# A nanobody against an acidic face of a glyoxalase-like protein

A surface that mixes carboxylates with small hydrophobic groups poses a double problem: a binder must cover the nonpolar atoms without leaving neighboring charges cut off from both water and a partner. The site studied here was such a surface, on a putative enzyme from Actinomycetes related to lactoylglutathione lyase. The sequence may represent a single domain.

Target: MSRADSGTGGVQREVREGIVPKVTNLVIDCADLEVMAAFWGGLLGMKATDVSEDWLDLEPLGGNGPCLSFQRVPEGKTKKNRIHLDLGVPDVEAAGKRAESLGATPASPPMGDPSAPFRVWRDPEGNEFCLCTQT

Starting nanobody: QVQLQESGGGLVQAGGSLRLSCAASGSVSTDNTTTWYRQAPGKQREWVATMFSRGLPLYASSVEGRFTLSRDNAKNTVYLQMNSLKPEDTAVYYCNLKQGDDNYWGQGTQVTVSS

Predicted complex (target, then binder):
Amino acid sequence: MSRADSGTGGVQREVREGIVPKVTNLVIDCADLEVMAAFWGGLLGMKATDVSEDWLDLEPLGGNGPCLSFQRVPEGKTKKNRIHLDLGVPDVEAAGKRAESLGATPASPPMGDPSAPFRVWRDPEGNEFCLCTQT
Amino acid sequence: QVQLQESGGGLVQAGGSLRLSCAASGSVSTDNTTTWYRQAPGKQREWVATMFSRGLPLYASSVEGRFTLSRDNAKNTVYLQMNSLKPEDTAVYYCNLKQGDDNYWGQGTQVTVSS
């Protein structure tokens, strides 16, 4: 556990300030840390920052956001993800070709405004994510 | 059961090189992951590098470009080539081998880098 205590302040203020949780990790459950680290690290240009038994962290999203992390679990994916990442890119077609070369597969045709489309993809373990035109 | 033996530690001047070995014996699976950690006195153990079973190496940012993993499957041994060593690399280096749900640890090997 834990929350570090301040040695200087009013106890009630520090406790209340400490009860709002921070999002520290966005965790993707997976079967294969090697495959997932290669794909997501390659796609996002992010290096691993910690590796342990059934866990792997990549660099924080946006430099100071939550870490993108992977946890090896025994159960497989059975349904479409109810949380997914939207990845903004200037050119969805070019980004899609790059994603495919790293191991993604398309999950939809291009959709939305033809001048600023988006497209659903799957990572190597079938998790959906979107490549979206960033305007 | 698997037994791990680290070797190759020692005293070296800054800028020098060492090659650590993590030799596995016993019922070693080809589907294993070998990880190097290090721990300096009074500090938490820190991840150094990982060799996944299909050969993807990953390195902590503090060692990337200076340390290189390699594997000799005939000897069931993973090597950590450590170049351009710095005083902050001084630590006991441990290897961990994971296969299935089992983890095995070596005893550690001391690396001391003098300025």

All structures and outcomes were computed, with each sequence change judged from a predicted interface and none measured. Residues are numbered sequentially along each chain, not by an antibody scheme.

In the starting model, the binder's CDR2 loop lay against a target helix bearing Leu33 and Glu34. Framework residues Tyr37 and Trp47 met the stretch from Ala48 to Val51, while CDR3 faced the target's Glu53, Asp54 and Arg72. Each design carried a pair of mutations made on the running best, initially the starting nanobody.

## CDR2 and its CDR3 neighbors

The first design, with tryptophan in place of Phe52 and leucine in place of Gly100, was predicted to be strongly deleterious. The binder's Phe52 had rested against the target's Leu33, Glu34 and Leu56, whereas Gly100 only grazed Arg72. The variant could not be placed reliably on the target, so its contacts were unknown. The larger indole may have fitted poorly, though leucine could also have disturbed CDR3.

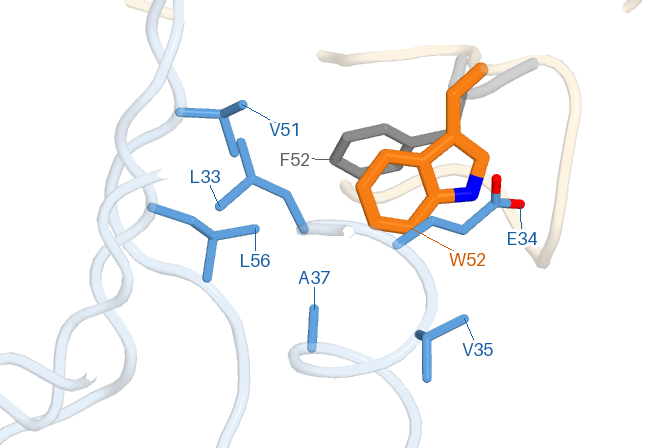
Tryptophan (orange) in place of Phe52 (gray), overlaid on the earlier pose, with target residues including Leu33, Glu34 and Leu56 in blue. Here and below, any dashes link polar atoms that lie close in one sampled model; the text counts only contacts that most of the models share.

Serine in place of Thr50, together with glycine in place of Arg54, was computed to be highly unfavorable. The binder's Arg54 had formed salt bridges with the target's Asp32 and Glu34, and Thr50 had touched Val51. No dependable binding geometry emerged. Glycine cannot pair with a carboxylate and serine lacks threonine's methyl group, so either loss might have mattered.

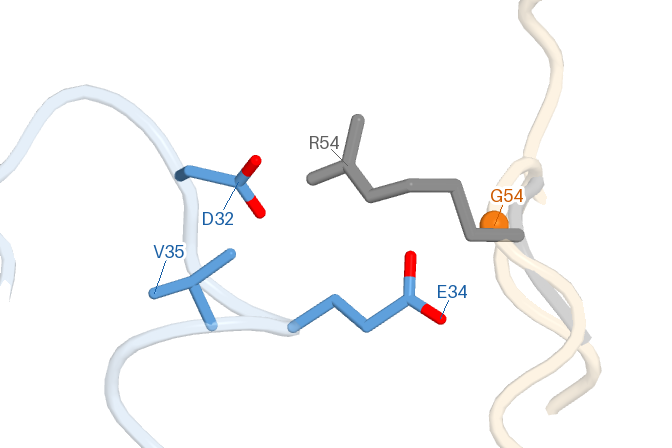
Glycine in place of Arg54, beside the target's Asp32, Glu34 and Val35.

Lysines in place of both Gly55 and Asn103 were predicted to be very harmful. The binder's Gly55 had hydrogen-bonded through its backbone to the target's Glu34, and Asn103 had bonded to Glu53. Extra positive charge might seem suited to these acids, yet the model found no convincing complex. Glycine permits backbone angles that lysine resists, which may have mattered in the CDR2 turn.

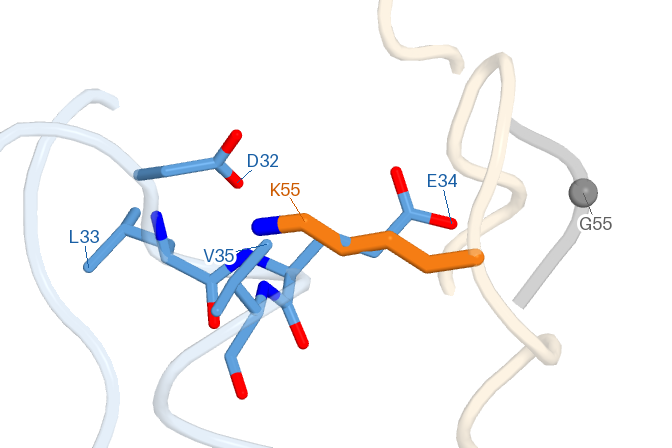
Lysine in place of Gly55, overlaid on the earlier pose near the target's Asp32 and Glu34.

A design with leucine in place of Thr50 and aspartate in place of Lys98 was computed to be strongly unfavorable, and its placement was uncertain. The binder's Lys98 had lain against the target's Glu53 and formed a salt bridge with Asp54. Aspartate would bring a negative charge toward both acids, while leucine might crowd the target's Val51.

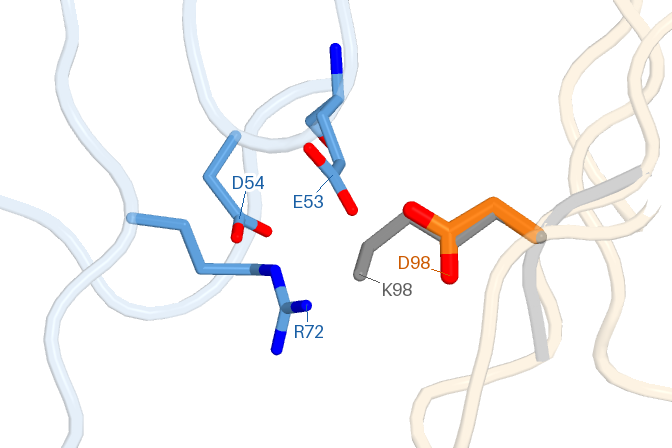
Aspartate in place of Lys98, overlaid on the earlier pose with the target's Glu53, Asp54 and Arg72.

## The CDR2 surface from helix to strand

Phenylalanine in place of the binder's Leu56, with aspartate in place of Tyr59, was predicted to be severely deleterious. That leucine had leaned on the target's Glu34 and hydrogen-bonded to it through the backbone, while Tyr59 had scarcely reached Ala48. With no trustworthy pose, the cause remained open, but a rigid ring might have displaced the backbone from Glu34.

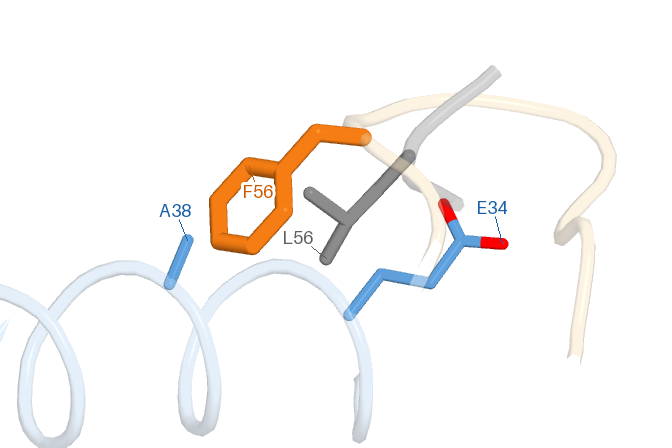
Phenylalanine in place of the binder's Leu56, beside the target's Glu34 and Ala38.

The next design had aspartate in place of Phe52 and serine in place of Arg54, and was predicted to be very harmful. It yielded no reliable complex. The mutations removed both the ring covering the target's Leu33 and the cation paired with Asp32 and Glu34. They also put a carboxylate beside those acids, probably compounding the loss.

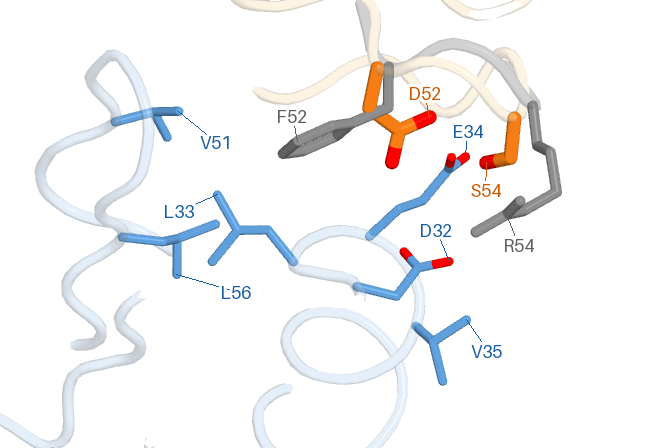
Aspartate and serine in place of Phe52 and Arg54, overlaid on the earlier pose near the target's Asp32, Leu33 and Glu34.

Phenylalanine in place of Leu58 and histidine in place of Lys98 were computed to be highly unfavorable together, leaving the binder's position unresolved. Its Leu58 had sat against the target's Ala48, where a ring may have been awkward to accommodate. Histidine, shorter than lysine and usually uncharged, would be unlikely to preserve the salt bridge to the target's Asp54.

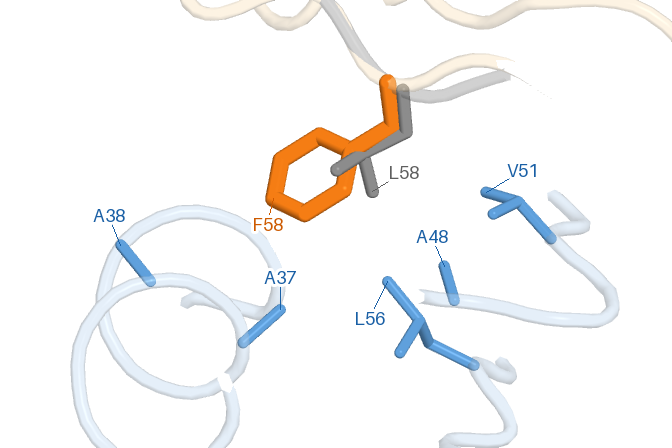
Phenylalanine in place of Leu58, near the target's Ala37, Ala48 and Val51.

With tyrosine in place of Phe52 and threonine in place of Gly100, the design was predicted to be strongly deleterious and had no credible docked arrangement. Tyrosine adds only a hydroxyl, but burying one near the target's Leu33 and Leu56 could be costly. As in the first design, however, the binder's Gly100 had also changed, so the ring could not be singled out.

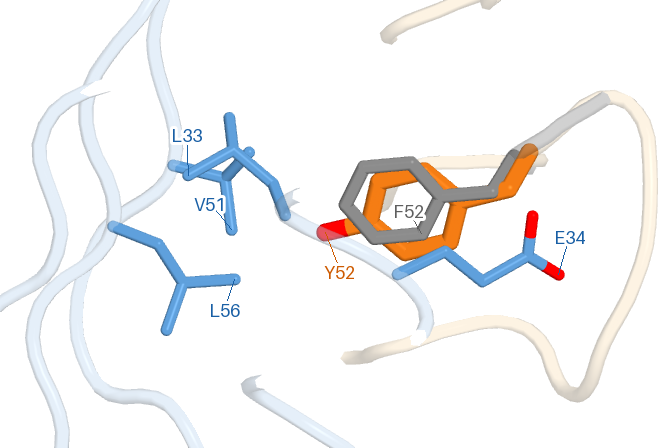
Tyrosine in place of Phe52, overlaid on the earlier pose with the target's Leu33, Glu34 and Leu56.

Valine in place of Thr50, combined with asparagine in place of the binder's Leu56, was predicted to be very harmful. The model could not settle on a complex. Valine keeps threonine's shape, and would seem compatible with the target's Val51, but loses its hydroxyl. Asparagine offers less nonpolar surface to the methylene groups of the target's Glu34. Either difference could have contributed.

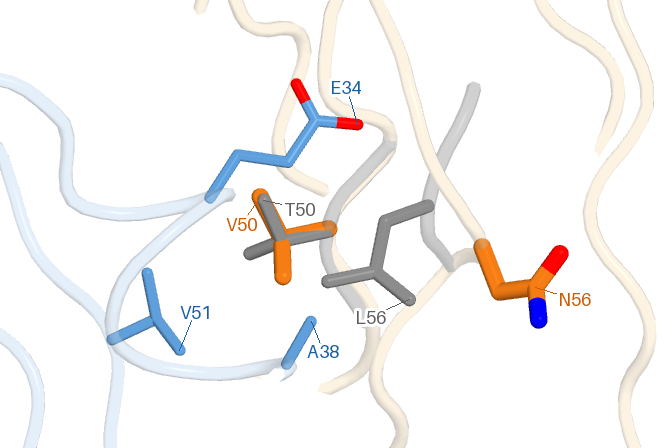
Asparagine and valine in place of the binder's Leu56 and Thr50, overlaid on the earlier pose near the target's Glu34, Ala38 and Val51.

A design carrying valine in place of Arg54 and tryptophan in place of Tyr59 was computed to be strongly unfavorable, again without a dependable pose. Valine could not reproduce arginine's salt bridges to the target's Asp32 and Glu34. That loss was the more evident explanation, since Tyr59 had been peripheral, although tryptophan could have affected the nanobody's own structure.

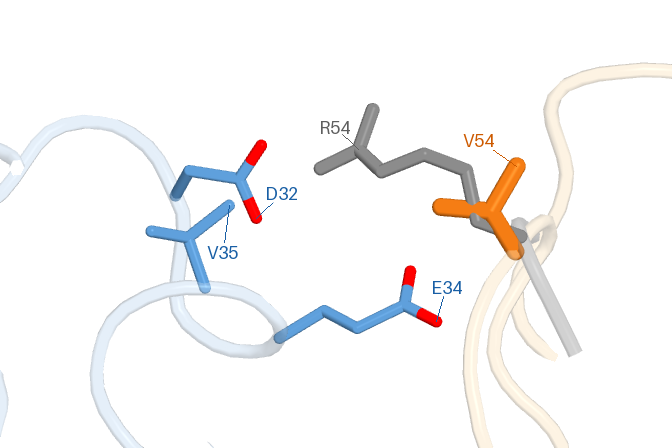
Valine in place of Arg54, overlaid on the earlier pose beside the target's Asp32 and Glu34.

Leucine in place of Phe52, this time accompanying valine in place of Arg54, was predicted to be severely deleterious. Leucine preserved hydrophobic character opposite the target's Leu33, but not the ring's flat face, and the neighboring acids again lost their partner. No reliable complex was obtained, suggesting that nonpolar side chains alone served this mixed patch poorly.

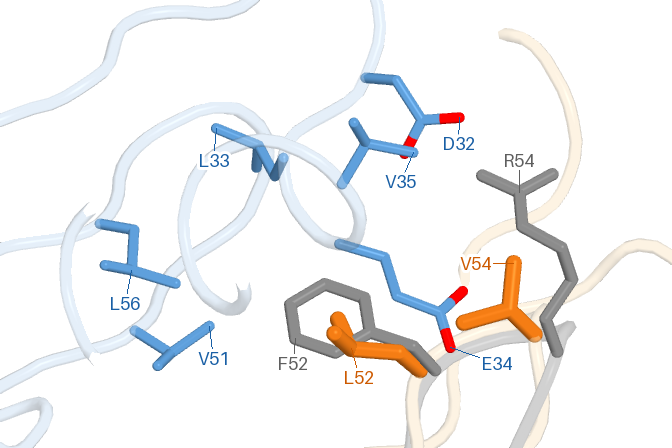
Leucine and valine in place of Phe52 and Arg54, overlaid on the earlier pose near the target's Asp32, Leu33 and Glu34.

Aspartate in place of Ser53 and isoleucine in place of Leu58 were predicted to be very harmful, and the binding geometry became uncertain. The binder's Ser53 had only brushed the target's Glu34, but a carboxylate there could repel it. Isoleucine branches closer to the backbone than leucine and might have met the target's Ala48 differently. The starting nanobody remained the running best.

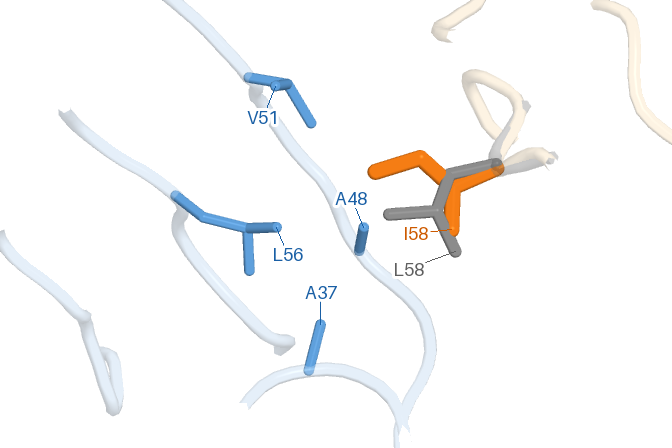
Isoleucine in place of Leu58, overlaid on the earlier pose near the target's Ala48 and Val51.

## CDR3 at Glu53, Asp54 and Arg72

Arginine in place of Lys98, with glycine in place of Asn103, was predicted to be beneficial. The arginine formed salt bridges with both Glu53 and Asp54 of the target, where lysine had paired only with Asp54, although it too lay near the like-charged Arg72. Glycine gave up the hydrogen bond to Glu53, and the binder's Asn96 supplied one instead. Removing a side chain may have let CDR3 engage Glu53 differently. Both mutations entered the running best.

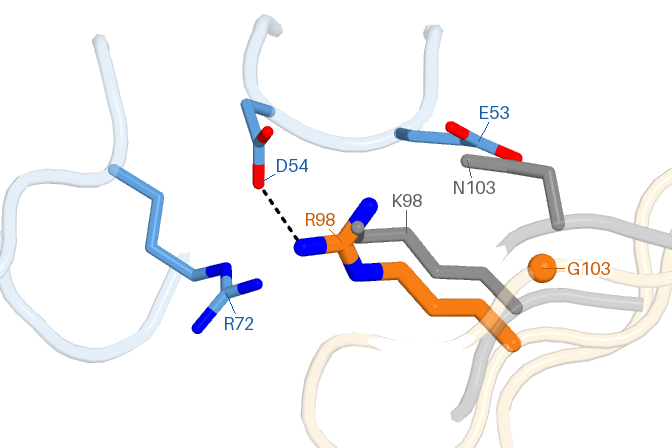
Arginine and glycine in place of Lys98 and Asn103, with the target's Glu53, Asp54 and Arg72.

On that background, serine in place of Thr30 and phenylalanine in place of Arg98 were computed to be favorable. The ring gave up the salt bridges and lay against the target's Glu53 and Arg72. Contact with their long side chains, and relief from repulsion by Arg72, may have compensated. The binder's residue 30, in CDR1, made no persistent target contact before or after. Both mutations were carried forward.

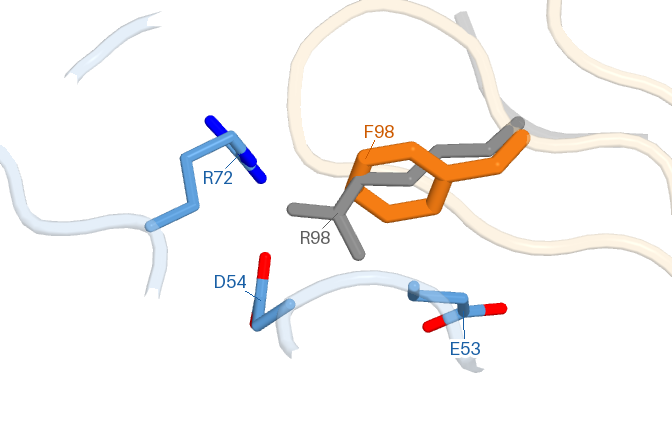
Phenylalanine in place of Arg98, beside the target's Glu53, Asp54 and Arg72.

Glutamate in place of Pro57, with lysine in place of Phe98, was predicted to be strongly beneficial. The restored lysine now paired with both Glu53 and Asp54 of the target, despite the nearby Arg72. The binder's Asn96 also pressed against Glu53, and the Gly100 backbone gained a hydrogen bond to Arg72. Residue 57 had no lasting target contact in either form, so the contacts did not explain any contribution it made. This design became the running best.

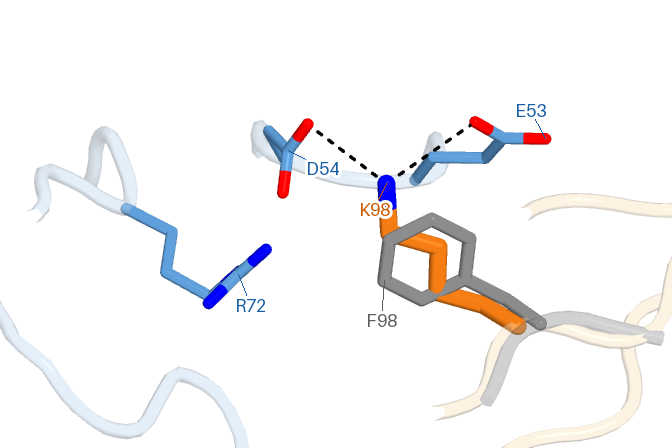
Lysine in place of Phe98, with the target's Glu53, Asp54 and Arg72.

## The acidic patches at either end

Isoleucine in place of Phe52 and glycine in place of Arg54 were computed to be highly unfavorable against the new running best, and no convincing complex remained. The ring over the target's Leu33 and the charge facing Asp32 and Glu34 were both removed. The additional CDR3 contacts apparently could not make up for them.

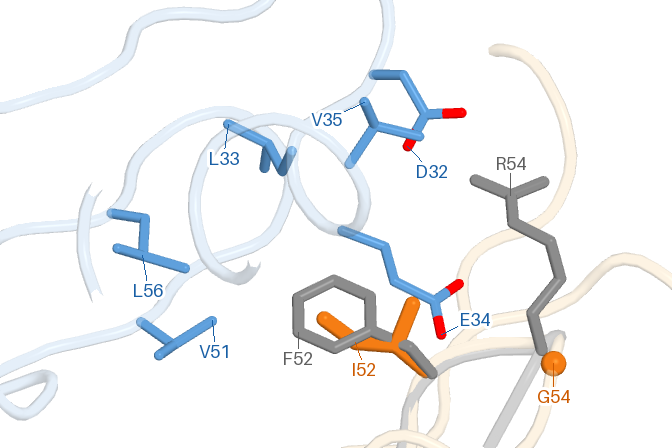
Isoleucine and glycine in place of Phe52 and Arg54, overlaid on the earlier pose near the target's Asp32, Leu33 and Glu34.

Asparagine in place of Lys98, alongside valine in place of Gly103, was predicted to be strongly deleterious. Both new side chains touched the target's Glu53, but the salt bridges to Glu53 and Asp54 disappeared, as did the hydrogen bond and close contact made by the binder's Asn96. Valine may have obstructed Asn96, while asparagine offered neither a charge nor phenylalanine's broad surface. Neither mutation was kept.

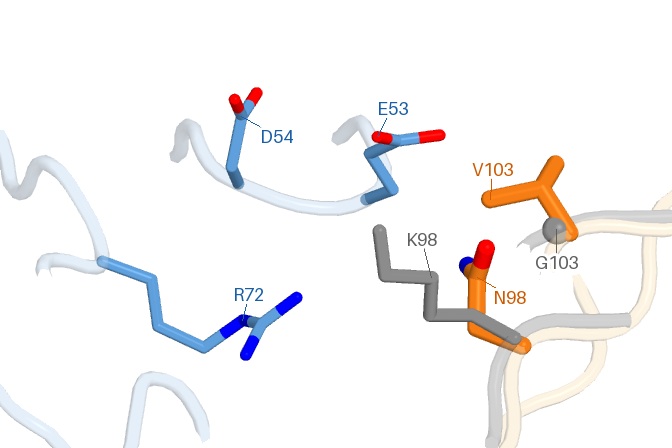
Asparagine and valine in place of Lys98 and Gly103, with the target's Glu53, Asp54 and Arg72.

## The interface as a whole

The best design overall carried serine in place of Thr30, glutamate in place of Pro57 and glycine in place of Asn103, with the original lysine back at position 98. It was computed to be far more favorable than the starting nanobody, and its modelled interface was confident.

Final nanobody: QVQLQESGGGLVQAGGSLRLSCAASGSVSSDNTTTWYRQAPGKQREWVATMFSRGLELYASSVEGRFTLSRDNAKNTVYLQMNSLKPEDTAVYYCNLKQGDDGYWGQGTQVTVSS

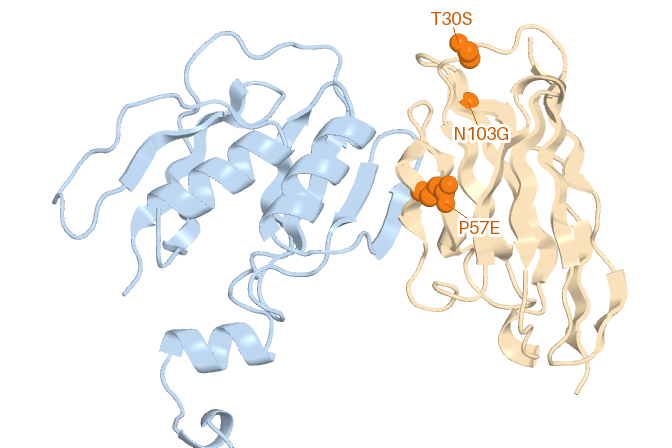
The final complex, with the target pale blue, the binder pale orange and side chains differing from the start as orange spheres.

At the target helix, the predictions favored the binder's Phe52 against Leu33 and Leu56, and its Arg54 against Asp32 and Glu34, with the backbone of residues 54 to 56 hydrogen-bonded to Glu34. Along the middle of the site, the binder's Tyr37, Trp47, Thr50 and Leu58 covered the stretch from Ala48 to Val51, and its Glu64 paired with Lys47. Every design that altered a contacting CDR2 residue fared much worse, even with conservative replacements, although paired mutations left individual responsibility uncertain.

Opposite the target's Glu53 and Asp54, the predictions favored a long or broad side chain at binder position 98. Lysine appeared in the best design, but arginine and phenylalanine also featured in improvements, so charge was not essential. Glycine at 103 accompanied the hydrogen bond from Asn96 to Glu53, while the Gly100 backbone and an Asp101 salt bridge engaged the target's Arg72. The modelled results argued against carboxylates directly facing the target's acids, loss of the Phe52 and Arg54 pair, and added bulk at the binder's glycines 55, 100 and 103.